# A nanobody against the helical face of HigB-2

A helix with small side chains gives a binder little to grip. At this site on the toxin HigB-2, from Omnitrophica bacterium RIFCSPHIGHO2_02_FULL_51_18, glycine, alanine and threonine lie between bulky tryptophans and charged residues. The chemical problem is to cover such uneven ground while satisfying the polar groups that become buried.

Target sequence: MQFIETTVFTKLICELLSEKEYWGLQTALAGNPKAGDLIPGGRGLRKIRWRSGKKGKGKSGGIRVIYYCFSTERLYMIYAYEKSKQGDLTKHQLKVLSAYVVKGVL

Starting nanobody: EVQLVESGGGLVQAGGSLRLFCAASGFTLSDYVTAWLRQAPGKRREWVALIFPNGKLVYADSVKDRFTISRDNAKNTVSLQMNSLKPEDTAIYFCARFKNYQLDLWGQGTQVTVSS

Co-folded model of the target and the binder:
Amino acid sequence: MQFIETTVFTKLICELLSEKEYWGLQTALAGNPKAGDLIPGGRGLRKIRWRSGKKGKGKSGGIRVIYYCFSTERLYMIYAYEKSKQGDLTKHQLKVLSAYVVKGVL
Amino acid sequence: EVQLVESGGGLVQAGGSLRLFCAASGFTLSDYVTAWLRQAPGKRREWVALIFPNGKLVYADSVKDRFTISRDNAKNTVSLQMNSLKPEDTAIYFCARFKNYQLDLWGQGTQVTVSS
Repeated sequence: MQFIETTVFTKLICELLSEKEYWGLQTALAGNPKAGDLIPGGRGLRKIRWRSGKKGKGKSGGIRVIYYCFSTERLYMIYAYEKSKQGDLTKHQLKVLSAYVVKGVL
Repeated sequence: EVQLVESGGGLVQAGGSLRLFCAASGFTLSDYVTAWLRQAPGKRREWVALIFPNGKLVYADSVKDRFTISRDNAKNTVSLQMNSLKPEDTAIYFCARFKNYQLDLWGQGTQVTVSS
């Protein structure tokens, strides 16, 4: 089982989740790689909601993790963001993030 | 009351084998996701093997085909068979429980040292 991170994802996830929280996310995806919802128009990108305890806020500011399930043994971790700072991804963001799948996966 | 205790660590030559054990008390292991984690000197802690309540096994690519996680429900234990050991496998190995995908219990760890 492989979690392949983009450079952007690595920076973002270190800011957004504790190590234990990230292990929890990886464990959930290891149990069900397709747990995240397919993003309409995302060319197979999936979005999963995760909780963050950073800054002592239990909840309302949950994060979104964007990933691609290449196979049950290989997940590409593409992007992450706080829901409080951003709603849904824009069409432009989806185009850019989908390009990571075409370039990085291939 | 609830506890995980690791054992079976030691010194082994490269290419050798070890079997680690994790004994649980105060709860039933098969109700939870159980992980083996490891921490090498100067490195961050990482998971290496998972066993799910439904019996699904997941391995990190670095240990796939060399390590085997198994659960003995009658003894309430999880074990890690480690074969073809490399110096890079030198670490403290921890048994951990995830409850609702949150790590909430772990043992003291057991040292594994692989000499070249």

Every structure and every shift in binding described here comes from computation, not experiment. Residues are numbered sequentially along each chain, without an antibody scheme. Changes are always in the binder, and each trial is compared with the reference, the best design so far.

## The target's N terminus and helix

The first trial is V58I+Y59F, in CDR2. V58 rests against target M1 and A30, and Y59 forms a main-chain hydrogen bond with that methionine. The pair is predicted to leave the binder holding the target less tightly. Both new residues keep the old contacts and binder F98 reaches target T27, so the contacts do not explain the decline.

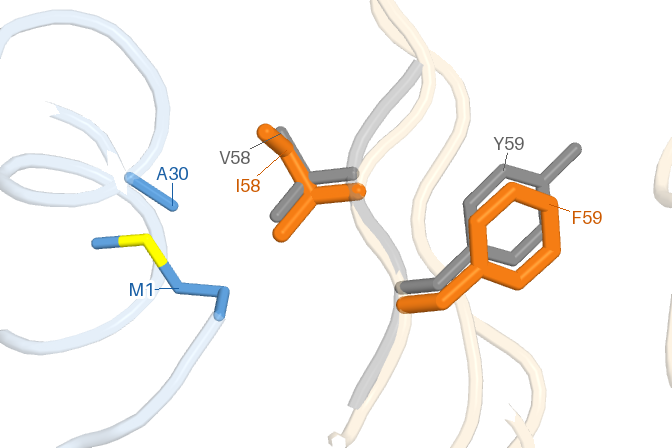
V58I+Y59F beside target M1 and A30, with old side chains gray, new ones orange and target residues blue. Here and below, any dashes link polar atoms that lie close in one sampled model; the text goes by what most predictions agree on, which may be fewer bonds.

L50Q+Y59L+N100I+Y101R ranges more widely. L50 touches target T27, Y59 bonds to target M1, N100 has no stable partner, and Y101 covers target G24, T27, A28 and W50. Introduced together, the changes give a predicted affinity that is severely compromised. No reliable pose emerges. Putting polar groups in place of leucine and a broad ring may be costly, though no single change can be blamed.

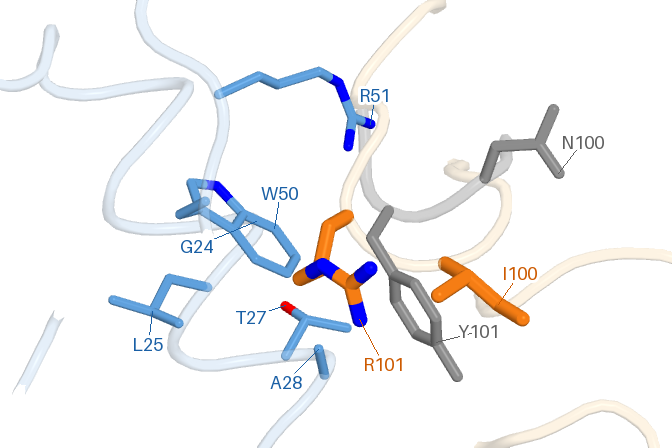
Y101R and N100I, overlaid on the reference pose, near target G24, T27, W50 and R51.

F52I+L103F alters both ends of the helical patch. F52 lies over target T27, A30 and G31, while L103, in CDR3, meets target K20 and W23. In this variant, the binder's modelled hold is much weaker, and its placement is uncertain. Branched isoleucine may cover the shallow surface less well than a flat ring.

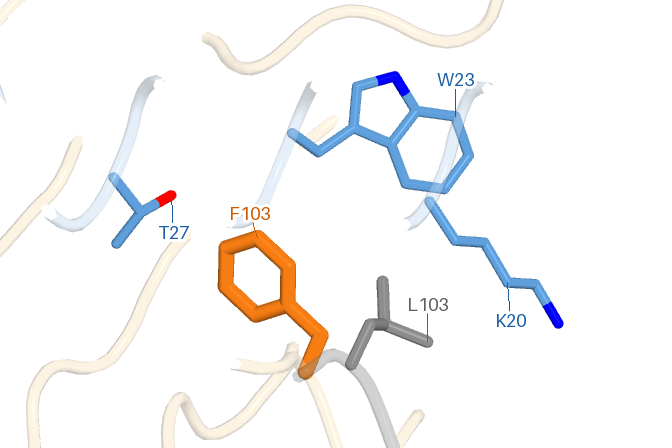
L103F beside target K20, W23 and T27.

## CDR2 and the end of the helix

F52Y+N100D adds a hydroxyl to the ring over target T27, A30 and G31 and charges a CDR3 residue with no steady contact. After these changes, the binder is predicted to bind tighter, and the variant becomes the reference. Y52 keeps the packing and hydrogen-bonds to the backbone of target T27 and G31, while D100 only grazes target R51. Carbonyls near the end of a helix often lack partners, which plausibly suits the hydroxyl.

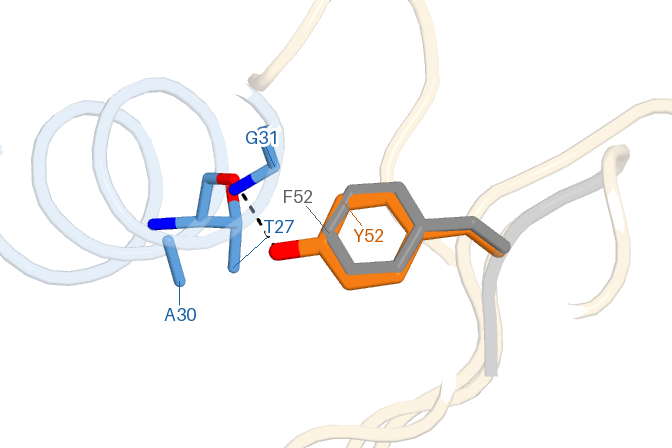
F52Y beside target T27, A30 and G31.

Y52H+V58F replaces that tyrosine, along with the valine against target M1 and A30. As a result, much of the predicted affinity is lost, and no dependable complex is found. Histidine may be too short to reach the backbone, or phenylalanine too large for the valine's space.

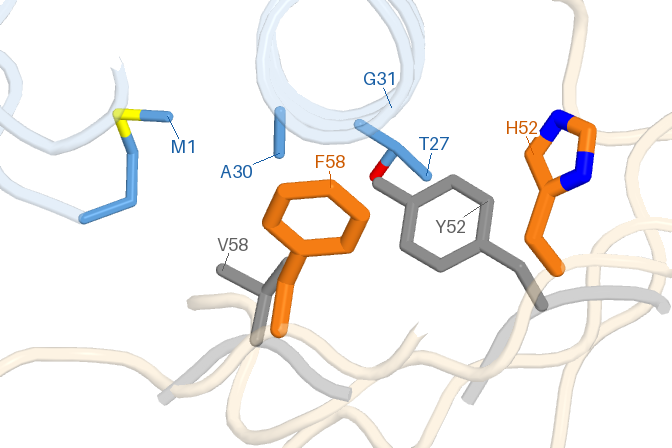
Y52H+V58F near target M1, T27, A30 and G31.

Y52F+Q102E removes the hydroxyl bonded to target T27 and G31 and acidifies a glutamine that brushes target R51. This is expected to leave the binder attached less tightly. F52 still packs but loses the hydrogen bonds; E102 remains marginal, and binder D100 gains a backbone bond with target R51. The result supports a role for the hydroxyl without isolating it.

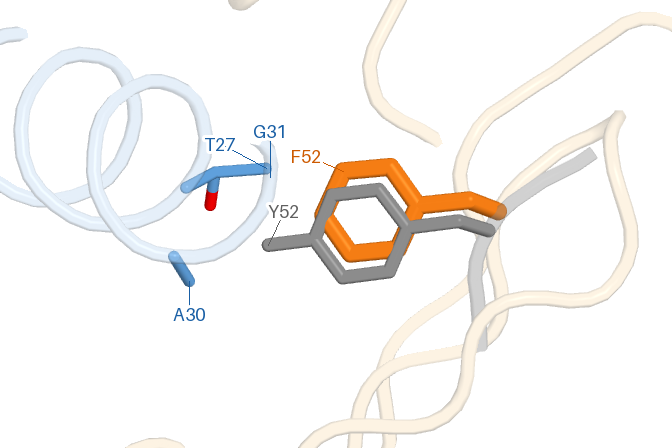
Y52F beside target T27, A30 and G31.

## The middle of the helix and its CDR2 flank

In L50F+F98T+Q102E+L103Y, the outgoing L50 touches target T27, F98 covers target W23 and G24, Q102 skims target R51, and L103 meets target K20 and W23. Introduced into the binder, the set gives a computed affinity that is improved, and all four changes are carried forward.

F50 now spans target T27 and A30. Y103 covers target W23 and G24 and hydrogen-bonds to T27, which T98 scarcely reaches; E102 has no lasting partner. Elsewhere, binder W106 gains contact with target W23, binder W47 loses its bond to target Q26, and binder Y52 leaves target A30. Shrinking binder residue 98 may make room for the tyrosine, but the credit belongs to the set.

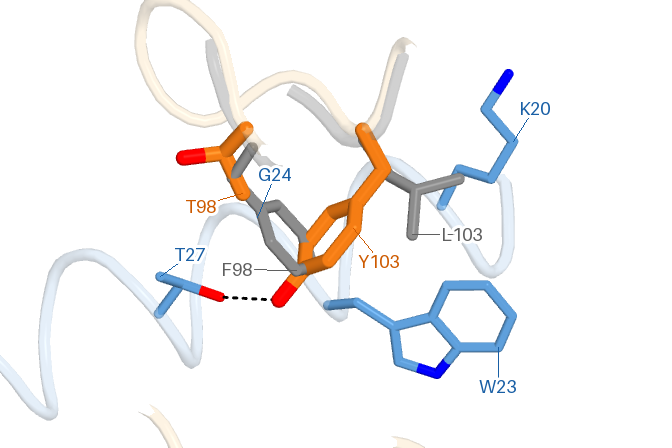
L103Y and F98T beside target K20, W23, G24 and T27.

Y52V+V58F trades bulk between the tyrosine bonded to target T27 and G31 and the valine against target M1 and A30. In this variant, the predicted hold is far weaker, with no credible pose. Valine can supply neither the ring nor the hydroxyl, and F58 may again crowd its neighbors.

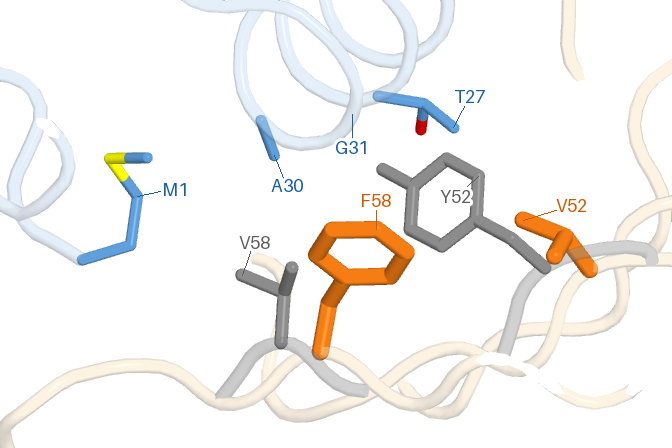
V58F+Y52V near target M1, T27, A30 and G31.

F50Y+V58F enlarges F50, which lies on target T27 and A30, and V58, which touches target M1 and A30. After these changes, the binder is expected to bind much more loosely, and its position is unresolved. Y52 is intact here, so suspicion of F58 grows, although an unsatisfied hydroxyl on Y50 could also be responsible.

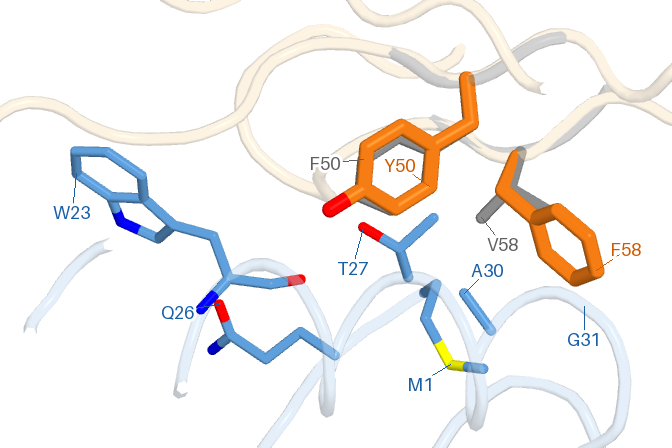
F50Y+V58F, overlaid on the reference pose, near target M1, Q26, T27 and A30.

F50Y+Y52N+Y101I+Y103Q changes the rings surrounding target T27. On the target, F50 also touches A30, Y52 reaches G31, Y101 covers G24, A28 and W50, and Y103 covers W23 and G24. As a result, predicted affinity falls sharply, and no arrangement is trustworthy. Losing three rings probably strips away too much flat surface.

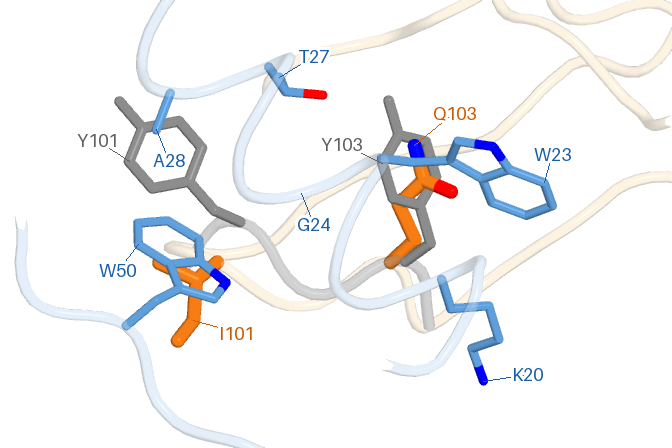
Y101I and Y103Q, overlaid on the reference pose, near target W23, G24, T27 and W50.

Y52D+Y103G replaces the tyrosines that hydrogen-bond to target T27, one through its backbone. This is predicted to leave the binder gripping far less tightly; the complex cannot be placed with confidence. A carboxylate cannot donate hydrogen bonds to carbonyls, and glycine offers target W23 no side chain.

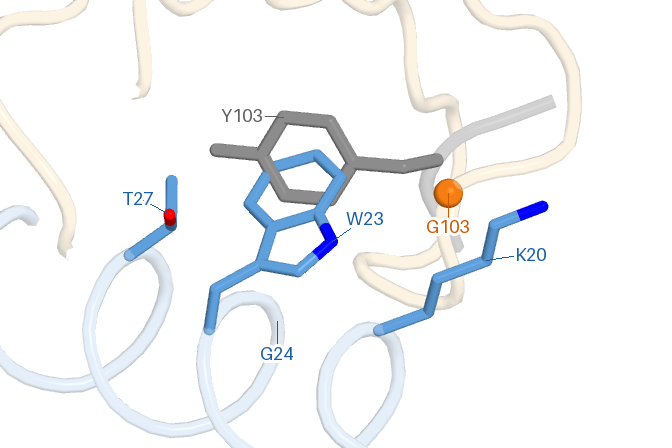
Y103G beside target K20, W23, G24 and T27.

V33T+Y52D+K56D+Y101E makes the surface more acidic. V33, in CDR1, touches target T27; Y52 and K56 bond to the target backbone at T27, A30 and G31; Y101 stretches from target G24 to W50. Together the changes give a modelled affinity that is heavily compromised, with no settled pose. Burying acids where donors and rings stood is a likely cause.

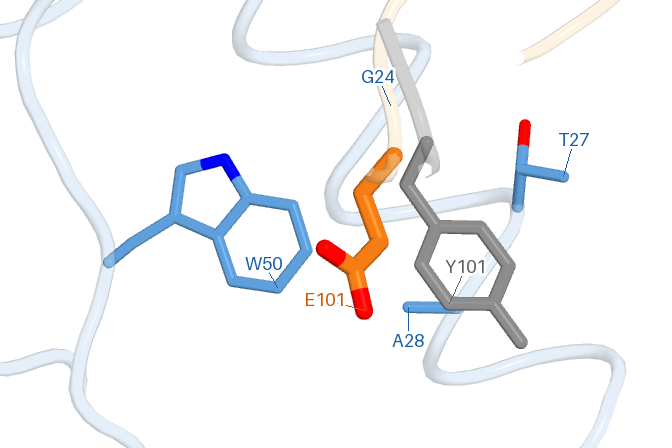
Y101E, overlaid on the reference pose, near target G24, T27, A28 and W50.

## CDR3 between the target's tryptophans

F50N+Y101S shortens the ring on target T27 and A30 and the ring covering target G24, T27, A28 and W50. In this variant, the computed hold is much weaker. A pose survives, but N50 and S101 hardly reach the target. New contacts from binder T98 and E102 apparently cannot replace the packing, and E102 approaches the like-charged target E21.

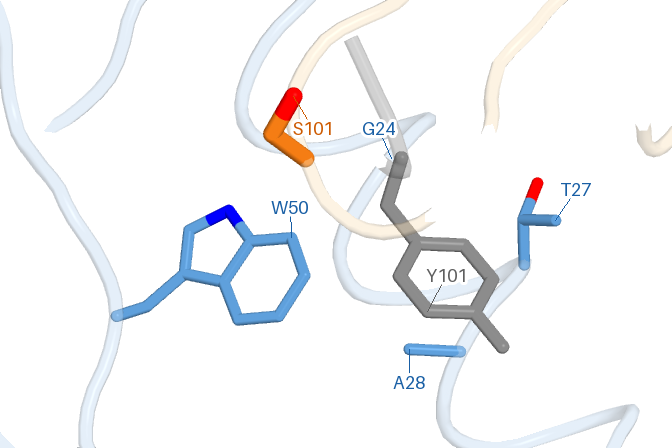
Y101S beside target G24, T27, A28 and W50.

Y52S+T98I alters the tyrosine bonded to target T27 and G31 and a threonine that just reaches T27. After these changes, the binder is predicted to bind far more loosely, without a convincing pose. Serine keeps a hydroxyl but presumably cannot deliver it across the distance a ring spans. The effect of I98 cannot be separated.

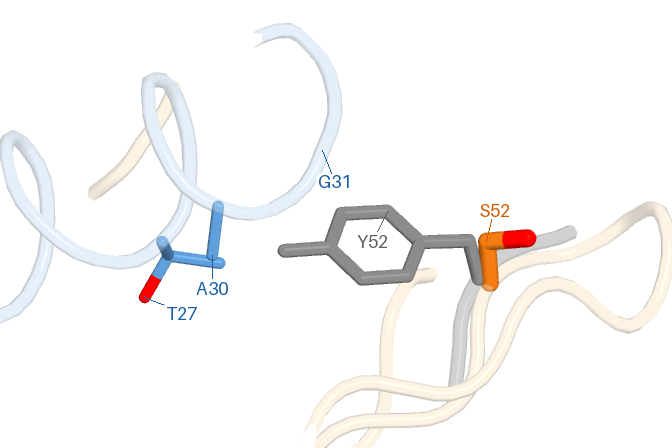
Y52S, overlaid on the reference pose, near target T27, A30 and G31.

Y101L+Y103L replaces both CDR3 tyrosines, which meet over target G24 and T27 and extend to target W50 and W23 respectively. As a result, a large share of the expected affinity is lost. L101 touches only target W50, while L103 packs against target W23 and forms a main-chain bond with K20. Salt bridges from binder R44 and K64 to target E19 and E73 disappear. Neither leucine reaches target G24 or T27, and this bare patch may be the main cost.

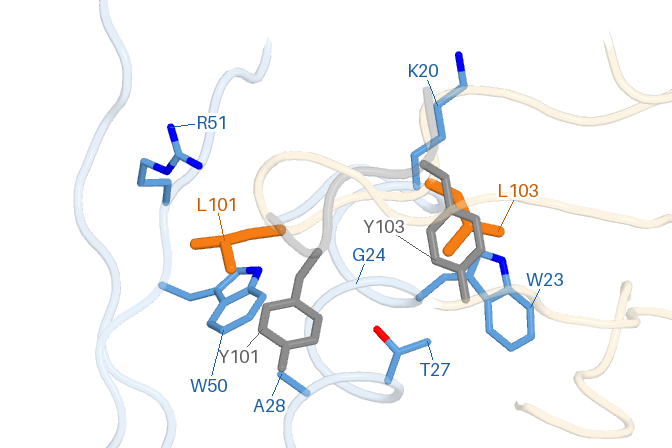
Y101L+Y103L near target K20, W23, G24, T27 and W50.

Y101W+Y103W puts larger rings in place of the same tyrosines over target G24 and T27. This is predicted to leave the binder bound less tightly, though the drop is smaller than with leucines. W101 retains the old contacts, whereas W103 touches target W23 and T27 but loses G24 and the hydrogen bond. Added bulk seems a poor substitute for a well-placed polar group.

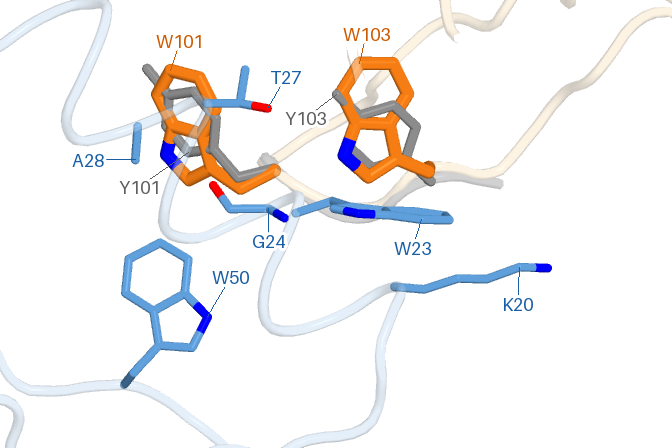
Y101W+Y103W near target W23, G24, T27, A28 and W50.

V33R+F50H+Y52F+Y103Q replaces residues that all contact target T27, by packing or by hydrogen bonds. Introduced into the binder, the set gives a predicted affinity that is greatly compromised, and no clear pose remains. Arginine may be hard to accommodate in the valine's place, but any of the changes could contribute.

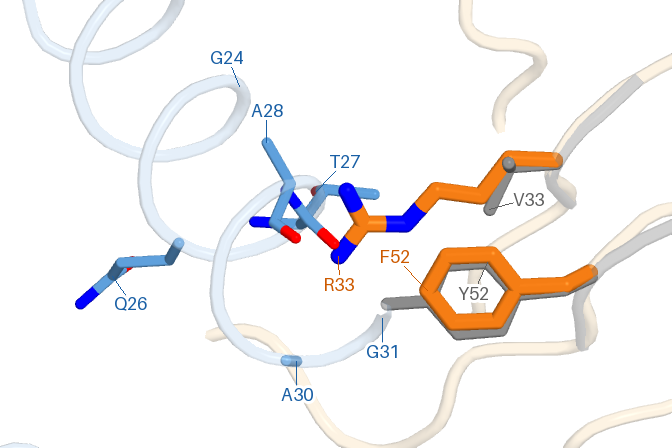
Y52F and V33R, overlaid on the reference pose, near target G24, T27, A30 and G31.

T98Q+Y103L lengthens the threonine at the edge of target T27 and removes the tyrosine that bonds to it and covers target W23 and G24. In this variant, the modelled hold is stronger, and it becomes the reference. Q98 takes over packing against target G24 and hydrogen bonding to T27. L103 meets target W23 and bonds to the K20 backbone. Binder Y101 leaves target G24 and T27 for R51 and a backbone bond with W50, while the bridge from binder K64 to target E73 is lost.

Y103L also appears in the double-leucine trial, so its value seems to depend on context. Here Y101 remains and glutamine covers the vacated patch.

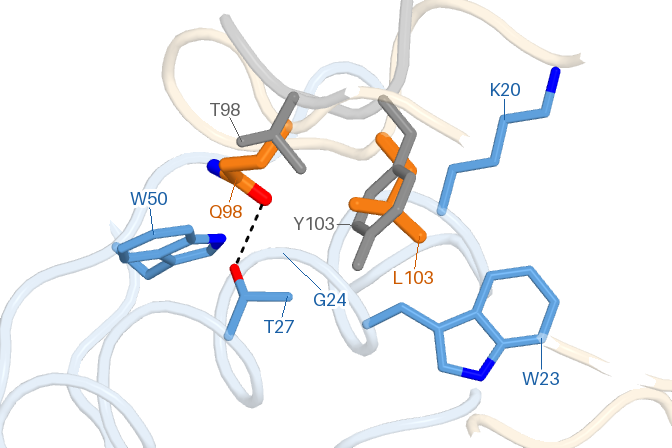
Y103L+T98Q near target K20, W23, G24, T27 and W50.

Y52F+Y101P removes the hydroxyl bonded to target T27 and G31 and the ring against target W50 and R51. After these changes, the binder is predicted to bind more loosely. P101 preserves the tyrosine's contacts, and binder D100 gains a salt bridge with target R51. However, F52 makes no hydrogen bonds and binder Q98 loses its bond to target T27, which may account for the decline.

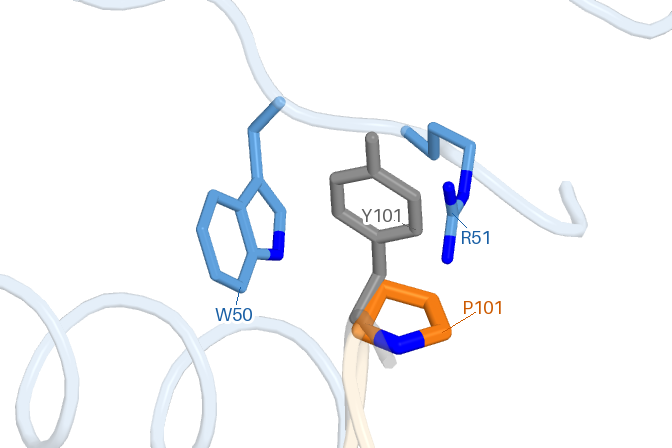
Y101P beside target W50 and R51.

## The interface as a whole

The best design is the T98Q+Y103L variant, predicted to bind far better than the starting nanobody. Its net changes are L50F+F52Y+F98Q+N100D+Q102E.

Final sequence: EVQLVESGGGLVQAGGSLRLFCAASGFTLSDYVTAWLRQAPGKRREWVAFIYPNGKLVYADSVKDRFTISRDNAKNTVSLQMNSLKPEDTAIYFCARQKDYELDLWGQGTQVTVSS

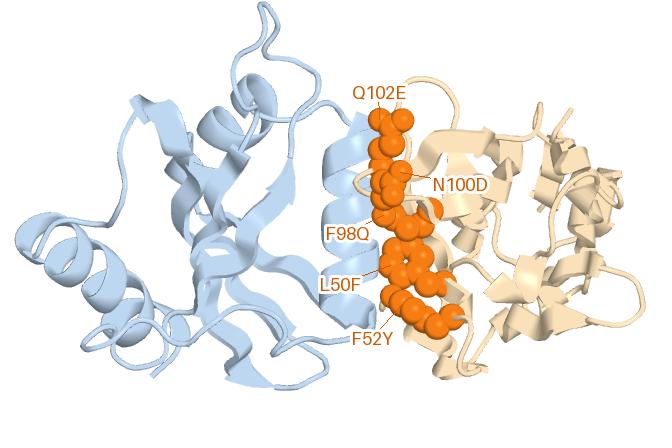
The final complex, with the target pale blue, the binder pale orange and side chains that differ from the start as orange spheres.

The predictions favor a binder that surrounds target T27 with close packing and well-placed hydrogen bonds. In CDR2, that means phenylalanine at 50 and tyrosine at 52, with the tyrosine and K56 engaging the backbone at the end of the helix. In CDR3, target G24 and T27 are best kept covered and the threonine given a polar partner, either by Y103 alongside T98 or, better, by Q98 alongside L103. Y101 supplies a broad surface against target W50.

The favored design also keeps its unchanged supports: binder L37, R45 and W106 around target W23, V33 against target T27, and W47, V58, Y59 and D61 at the target's N terminus. Binder R44 pairs with target E19, while the value of the acids at 100 and 102 is unresolved.

The predictions disfavor small or acidic replacements at 52 and 101, phenylalanine at 58, and stripping several rings at once. These changes were all made in combination, so the warnings apply more firmly to the patterns than to any one residue.